User: The target is the MYST-type HAT domain of the Caenorhabditis elegans histone acetyltransferase lsy-12: EQARLPERIHFGAFIMKTWYGSPFPAEFINVKKLFICEFCFFYARSDEIMQNHAKKCMLRAPPGLEIYRKGDISVFEVDGRLQKEYCQTLCLVSRMFLESKTVFYDTEPFFFYIVTINDDIGCHFAGYFSKEKYEPDVNNLSCIMTLPCYQEMGLGRFLIDISYALSRKEKWFGGPEQPLSELGRKAYGGYWRTTIASCLGRLKDELEFGSGISIKMIADDTGVNCHDILEVVCSLGWAKPVDPDEKNHYKLEWDVDWDMVSIILRESEASKETKVQYDPECLDWVP
The starting design is a 65-residue minibinder: MEEVKLNLFDIEYNIELIMELTGLSKEQAKMVWRRIQAKTGLNIEDGYLSISLEEFKKVVEKVRK

Backbone model:
């Protein structure tokens, strides 16, 4: 059967329909309902097996270094070499909610940054992003996924914030691995618009003192790479190429729609009442 | 010091220029471009990104290994 398998997962207190199939090992190839331990990612084909596991499992948080904590939100850095089985199962789980994912077993080149929602039981996995640990100045994010049962909390943007916070601390302009999925393009589009609008709001005082807007000013402030900035500002009509020279080299003319900047910032502020927010004072990480 | 000037509006031009200057494959040239735009100390003016030949060669060597 070529059907989407597993069709459902039982994950902690949740039962979720999968969006895509995932290539679990041969003994699980026809399993419609898969039971997954939310803490250690042990998986089984029956509730009985999972209940027996739950009696023995001592893990109550991702097996890594806690790099962020604010309220009931934590982020853990998990090494794909040191925690190979955990990270491999995470990749299999993430495939059930990502249309396009091809790397499942070669986790050694990656760190996995896991966001958890915490209570008195433990730190419950809610989502993650992965990042290459060798040659980090290429992409600040490779894969990102938030579980459907934790969506609408702003965890996707929160994880993107963390990925940029890391590349800013590493002192390079970041951006995600390309190409982006359709969902990825929407998430990053929203993130970039808000991030750039906030930057322009902060820079407005400097502009009043005669400073001109430049891609470099925005990149230095936000840590977003120059091409991603250019795409956003041009798509919004805030900048355009003018007066090409003989080599098709353009000057960049700025015409920021400050009313739109205000609207974007007002919408972003309103979302803070219902969405998890990144607080840089709560990140404890050095490259 | 000679420099390499890359056009933020025309990625394909940048890739072709890198290939011409280095002899790298298209995929390697894309990686060179990706690494260049990540660097924080480069001159960025009017939609152009300029990198010294010395720094450009360092990026190319990273991609070759």
């Amino acid at each position: 059967e070529q059907a989407r398998l597993p069709e459902r997962i039982h994950f902690g207190a949740f039962i979720m329909k999968t969006w895509y199939g995932s290539p679990f090992p041969a003994e699980f190839i026809n399993v419609k309902k898969l039971f997954i331990c939310e803490f250690c990612f042990f998986y089984a084909r029956s509730d009985e097996i999972m209940q027996n596991h739950a009696k023995k499992c001592m893990l109550r948080a991702p097996p890594g270094l806690e790099i962020y904590r604010k309220g009931d939100i934590s982020v853990f850095e998990v090494d794909g070499r040191l925690q190979k089985e955990y990270c491999q199962t995470l990749c299999l789980v993430s495939r059930m909610f990502l249309e396009s994912k091809t790397v499942f077993y070669d986790t050694e080149p990656f760190f996995f940054y896991i966001v958890t929602i915490n209570d008195d039981i433990g730190c419950h996995f809610a989502g993650y992003f992965s990042k290459e640990k060798y040659e980090p100045d290429v992409n600040n994010l490779s894969c990102i996924m938030t579980l459907p049962c934790y969506q609408e909390m702003g965890l996707g943007r929160f994880l993107i914030d963390i990925s940029y916070a890391l590349s800013r601390k590493e002192k390079w302009f970041g951006g995600p691995e390309q190409p982006l999925s359709e969902l990825g393009r929407k998430a990053y589009g929203g993130y970039w618009r808000t991030t750039i609008a906030s930057c322009l709001g902060r820079l407005k005082d400097e502009l009043e003192f005669g400073s001109g807007i430049s891609i470099k000013m925005i990149a230095d402030d936000t840590g977003v790479n120059c091409h991603d900035i250019l795409e956003v500002v041009c798509s919004l009509g805030w900048a355009k190429p003018v007066d090409p020279d003989e080599k098709n080299h353009y000057k960049l003319e700025w015409d920021v729609d400050w009313d739109m900047v205000s609207i974007i910032l007002r919408e972003s502020e309103a979302s803070k009442e219902t969405k998890v927010q990144y607080d840089p004072e709560c990140l404890d990480w050095v490259p | 010091m000679e420099e390499v000037k890359l056009n933020l509006f025309d990625i394909e031009y940048n890739i072709e220029l890198i290939m011409e200057l280095t002899g790298l494959s298209k995929e390697q040239a894309k990686m060179v471009w990706r690494r260049i735009q990540a660097k924080t100390g480069l001159n960025i003016e009017d939609g152009y990104l300029s990198i010294s030949l010395e720094e450009f060669k360092k990026v190319v060597e990273k991609v070759r290994k």
Where do they meet?

Advisor: The binder's second helix lies against target loops bearing Glu135, Asp137, Val138 and Phe173. Its strands and neighboring loops meet Cys226, His227, Leu230 and the stretch from Asn248 to Leu252. Residues numbered above 65 are always the target's, the rest the binder's. All structures and outcomes here are computed, not measured in an assay.

User: Binder Gln37, in helix 2, rests on target Asn225, and loop residue Lys39 grazes Phe173. With p.Gln37Leu+p.Lys39Arg, which way would binding move?

Advisor: Upward, the model predicts, so this mutant becomes the current lead. Leu37 sits against His227 and Arg39 against Trp172. Both may benefit from covering a ring, but their contributions cannot be separated.

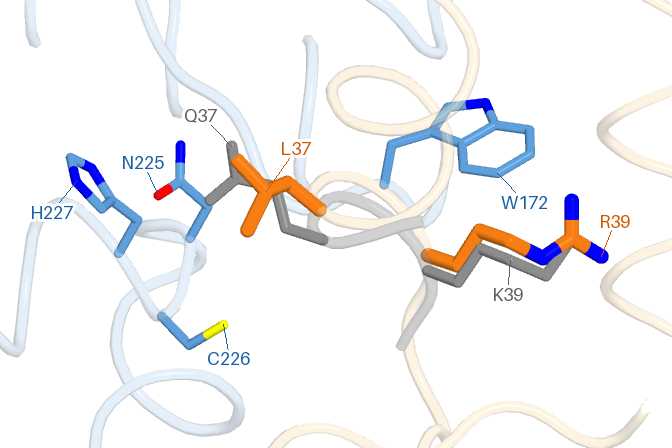
The p.Gln37Leu+p.Lys39Arg mutations near target Trp172, Asn225 and His227, with old side chains gray, new ones orange and target residues blue. Dashes in these pictures mark polar contacts in a single prediction; only those that persist from model to model count as bonds in the text.

User: Loop residue Asp46 touches target Lys251 and hydrogen-bonds to the Leu252 backbone. Does p.Asp46Tyr weaken binding?

Advisor: Yes, it is predicted to bind more weakly than the current lead. Tyr46 still touches Lys251, but the hydrogen bond goes, as does Tyr48's contact with His249. A small acid probably suits this spot beside a lysine.

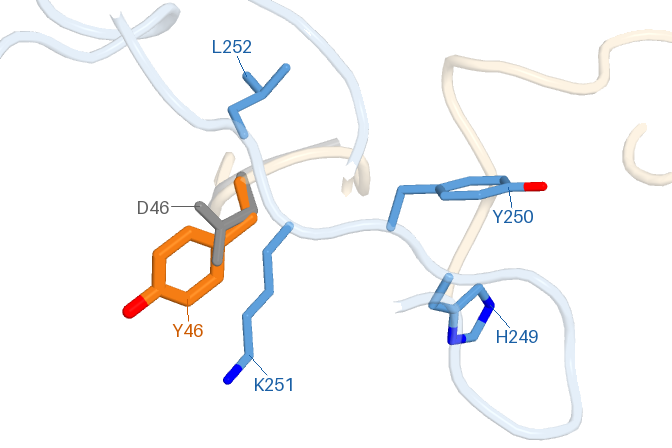
The p.Asp46Tyr mutation with target Tyr250, Lys251 and Leu252.

User: Leu37 lies against target His227. What happens with p.Leu37Tyr?

Advisor: Predicted binding deteriorates sharply. Tyr37 reaches both Asn225 and His227, while Leu8 loses Cys226. The ring may be too bulky to fit without shifting its neighbors.

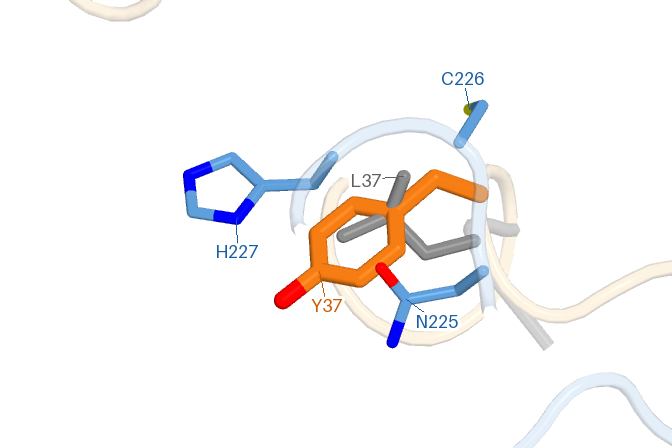
The p.Leu37Tyr mutation with target Asn225, Cys226 and His227.

User: In the binder's loops, Leu8 contacts target Cys226 and Leu42 just brushes Lys216. How does p.Leu8Gly+p.Leu42Ile change affinity?

Advisor: It probably lowers it, by the prediction. Gly8 only skims His227 and Leu230, Ile42 makes no lasting contact, and Asp46's hydrogen bond disappears. Uncovering Cys226 is a plausible cost, though either mutation could be responsible.

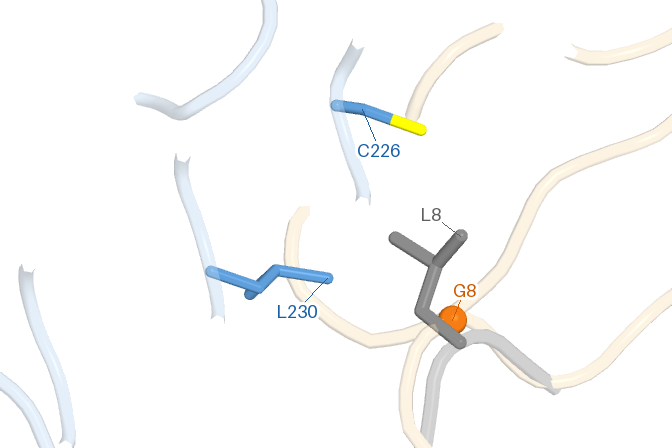
The p.Leu8Gly mutation with target Cys226 and Leu230.

User: Arg34, in helix 2, hydrogen-bonds to target Asn139 and the Pro176 backbone. Good or bad for binding: p.Arg34Lys?

Advisor: Good, as modelled, and this mutant is now the current lead. Lys34 keeps the Asn139 bond, gives up Pro176 and leans on Val138, while Phe9 gains Cys234. The slimmer side chain may let the binder settle more snugly.

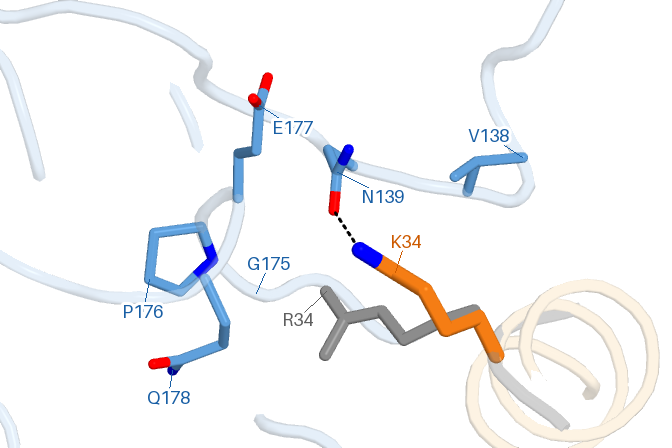
The p.Arg34Lys mutation with target Val138, Asn139 and Pro176.

User: Ala38, in helix 2, touches target Asp137 and Trp172 and bonds backbone to backbone with Phe173. Loop residue Thr40 rests on Trp172 and Phe173. Where would p.Ala38Phe+p.Thr40Leu take binding?

Advisor: Steeply downward, in the prediction. Phe38 extends to Val138, Asn139, Gly174, Gly175 and Asn225, and Leu40 adds Lys171, yet Tyr48 loses Tyr250. The combined bulk may lever the binder out of position.

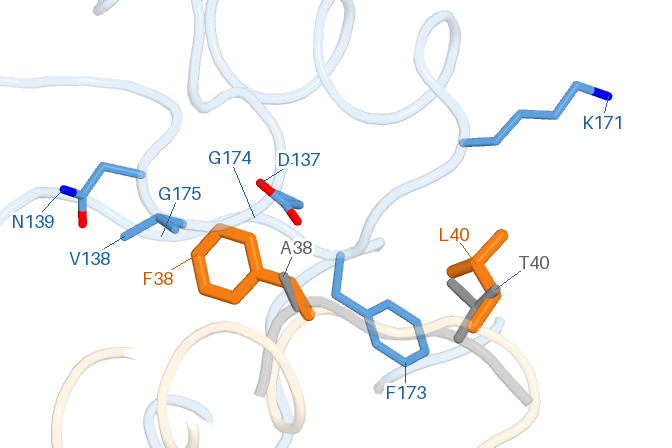
The p.Ala38Phe+p.Thr40Leu mutations with target Asp137, Val138, Lys171 and Phe173.

User: Back to Leu37, on target His227. Does p.Leu37Asn make a weaker binder?

Advisor: Yes, weaker is the expectation. Asn37 hydrogen-bonds to Asn225 and the His227 backbone, but Phe9 loses Cys234. The new bonds apparently do not repay the loss of leucine's nonpolar packing.

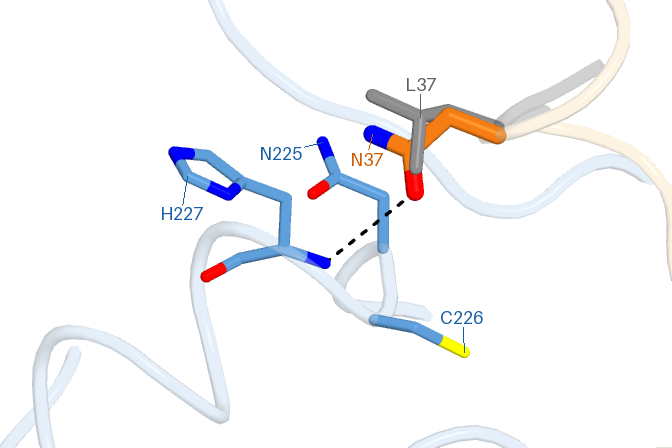
The p.Leu37Asn mutation with target Asn225, Cys226 and His227.

User: Arg35, in helix 2, forms salt bridges with target Glu135 and Asp137 and touches Val138, while Leu37 meets His227. What happens with p.Arg35Leu+p.Leu37Met?

Advisor: Computed binding falls a long way. Leu35 touches only Pro136, Met37 spans Asn225 and His227, and Met31 leaves Val138. The missing salt bridges are a likely cause, although methionine may contribute.

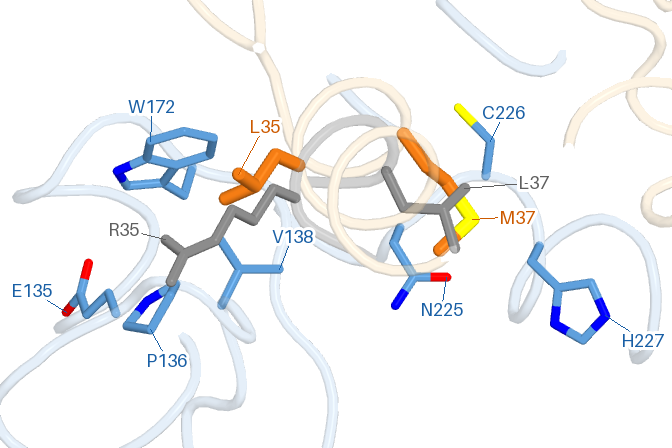
The p.Arg35Leu+p.Leu37Met mutations with target Glu135, Pro136, Asn225 and His227.

User: Loop residue Phe9 nestles among target Leu230, Cys234, Pro241, Tyr250 and Leu252. Asp46 touches Lys251 and Leu252, bonding to the latter's backbone. How does p.Phe9Val+p.Asp46His affect affinity?

Advisor: Predicted affinity drops. Val9 reaches only Leu230 and Tyr250. His46 keeps the hydrogen bond and the Lys251 contact, but Tyr48 loses Tyr250. An underfilled hydrophobic pocket, the missing negative charge, or both could explain it.

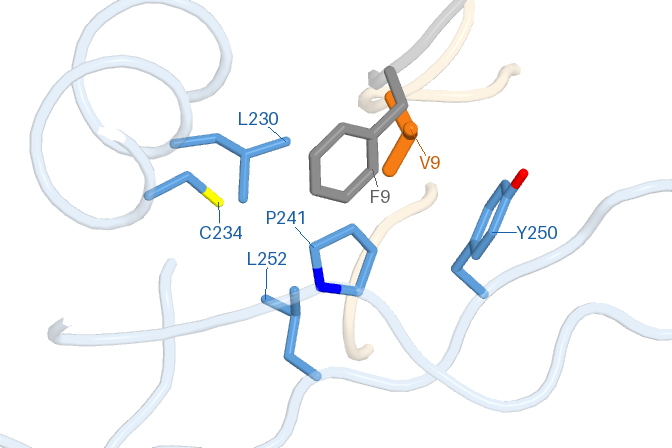
The p.Phe9Val mutation with target Leu230, Cys234, Pro241, Tyr250 and Leu252.

User: Arg35 pairs with target Glu135 and Asp137. Is p.Arg35Trp good or bad for binding?

Advisor: Very bad, according to the model. Trp35 lies on Glu135 and Val138 without salt bridges, and Lys62 loses its own bridge to Asp137. Both uncharged replacements appear in poorly faring mutants, suggesting this acidic loop needs a positive partner.

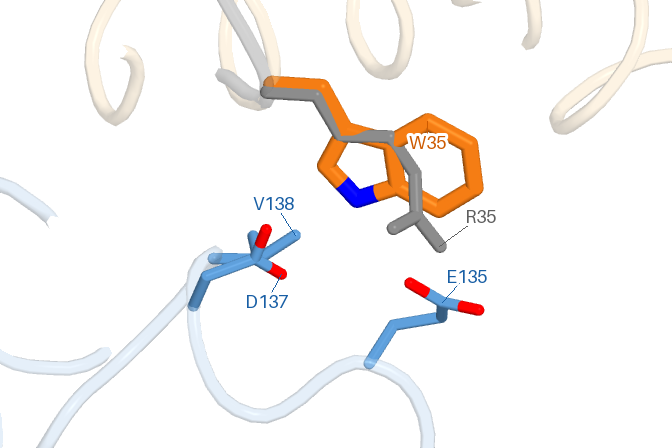
The p.Arg35Trp mutation with target Glu135, Asp137 and Val138.

User: Leu8 sits on target Cys226. If the current lead acquires p.Leu8Met, which way does binding go?

Advisor: Downward, the prediction says. Met8 still touches Cys226, but Phe9 loses Cys234 and Asp46 loses Leu252. Leucine's branched shape may position this loop better, though the local contact alone does not explain the drop.

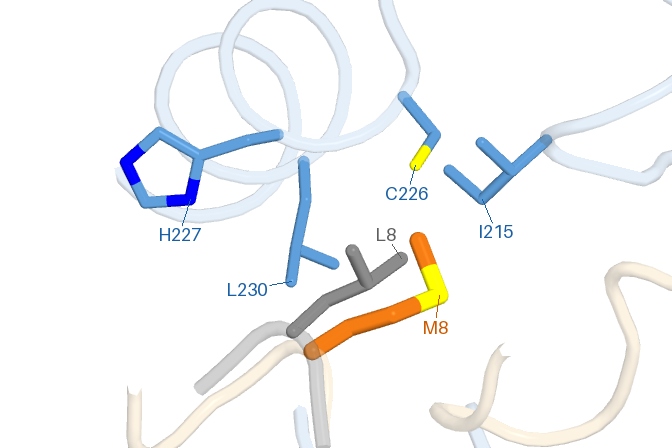
The p.Leu8Met mutation with target Cys226, His227 and Leu230.

User: The backbone of loop residue Gly47 hydrogen-bonds to target Tyr250. Does p.Gly47Lys weaken binding?

Advisor: Yes, it is modelled as much weaker. Lys47 touches Tyr250 without that bond, and Ile44, Asp46 and Tyr48 lose contact with Ile215, Leu252 and His249, respectively. The turn may need a backbone shape that glycine adopts most easily.

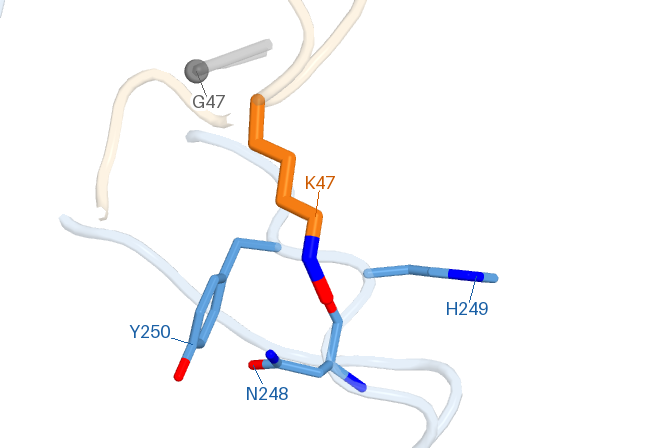
The p.Gly47Lys mutation with target Asn248, His249 and Tyr250.

User: Tyr48, in strand 3, lies against target His249 and Tyr250 and hydrogen-bonds to the latter's backbone. What happens with p.Tyr48Phe?

Advisor: Predicted binding stays about level, and the current lead stands. Phe48 keeps both packing contacts without the hydrogen bond, so the hydroxyl seems dispensable.

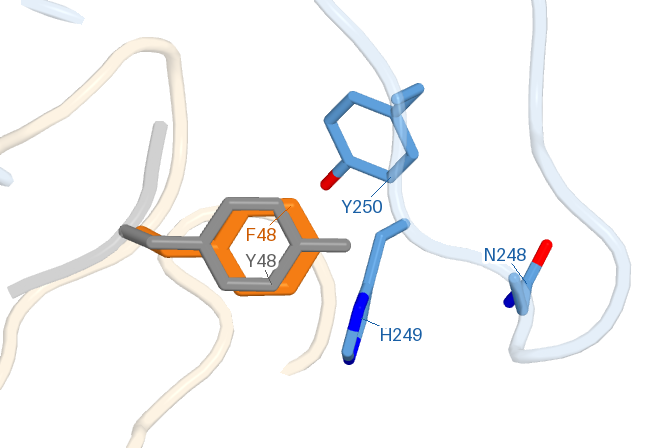
The p.Tyr48Phe mutation with target Asn248, His249 and Tyr250.

User: Lys34 leans on target Val138 and hydrogen-bonds to Asn139. How does p.Lys34Ile change affinity?

Advisor: Expected affinity is about unchanged, so it is not adopted. Ile34 keeps Val138 but loses the Asn139 bond. Packing on Val138, which lysine and isoleucine share and the arginine they succeed had lost, may matter more than charge.

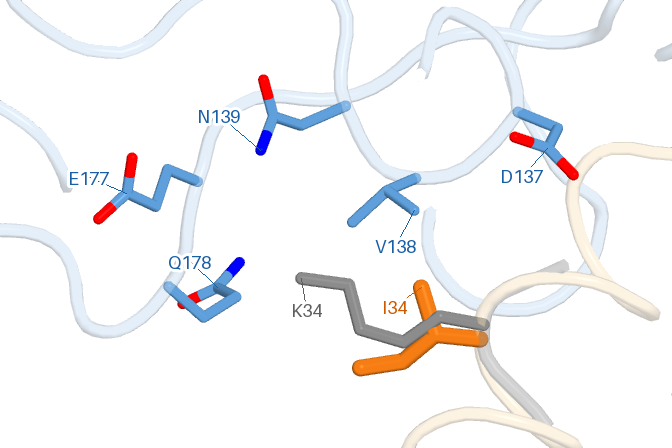
The p.Lys34Ile mutation with target Val138 and Asn139.

User: Which design is best overall?

Advisor: The one carrying p.Arg34Lys+p.Gln37Leu+p.Lys39Arg, predicted to bind far better than the start, with a confidently modelled interface: MEEVKLNLFDIEYNIELIMELTGLSKEQAKMVWKRILARTGLNIEDGYLSISLEEFKKVVEKVRK

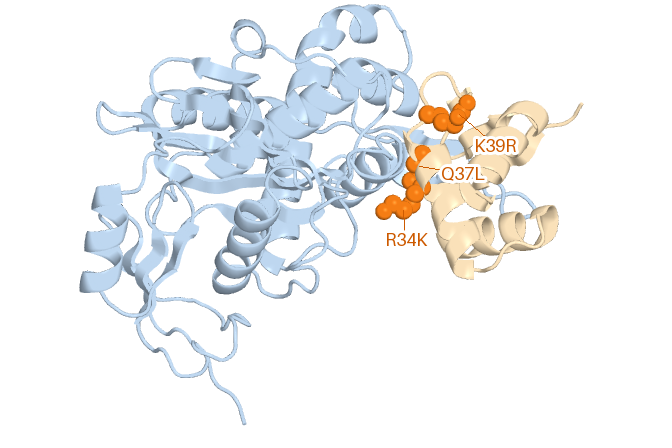
The final complex, with the target pale blue, the binder pale orange and side chains differing from the start as orange spheres.

User: What does this target want from a binder?

Advisor: The predictions favor a positive Arg35 facing target Glu135 and Asp137, lysine or isoleucine at 34 against Val138, and a medium-sized, nonpolar Leu37 on His227. They also favor Leu8 on Cys226, Asp46 beside Lys251 and Leu252, glycine at 47, and tyrosine or phenylalanine at 48 against His249 and Tyr250.

Paired mutations give less certain support for a large aromatic Phe9 in the hydrophobic pocket, Arg39 on Trp172, and small residues at 38 and 40.

They argue against removing the charge at 35, putting tyrosine at 37 or 46, or trading Leu37's packing for hydrogen bonds. Extra contacts at one position can come with losses across the interface.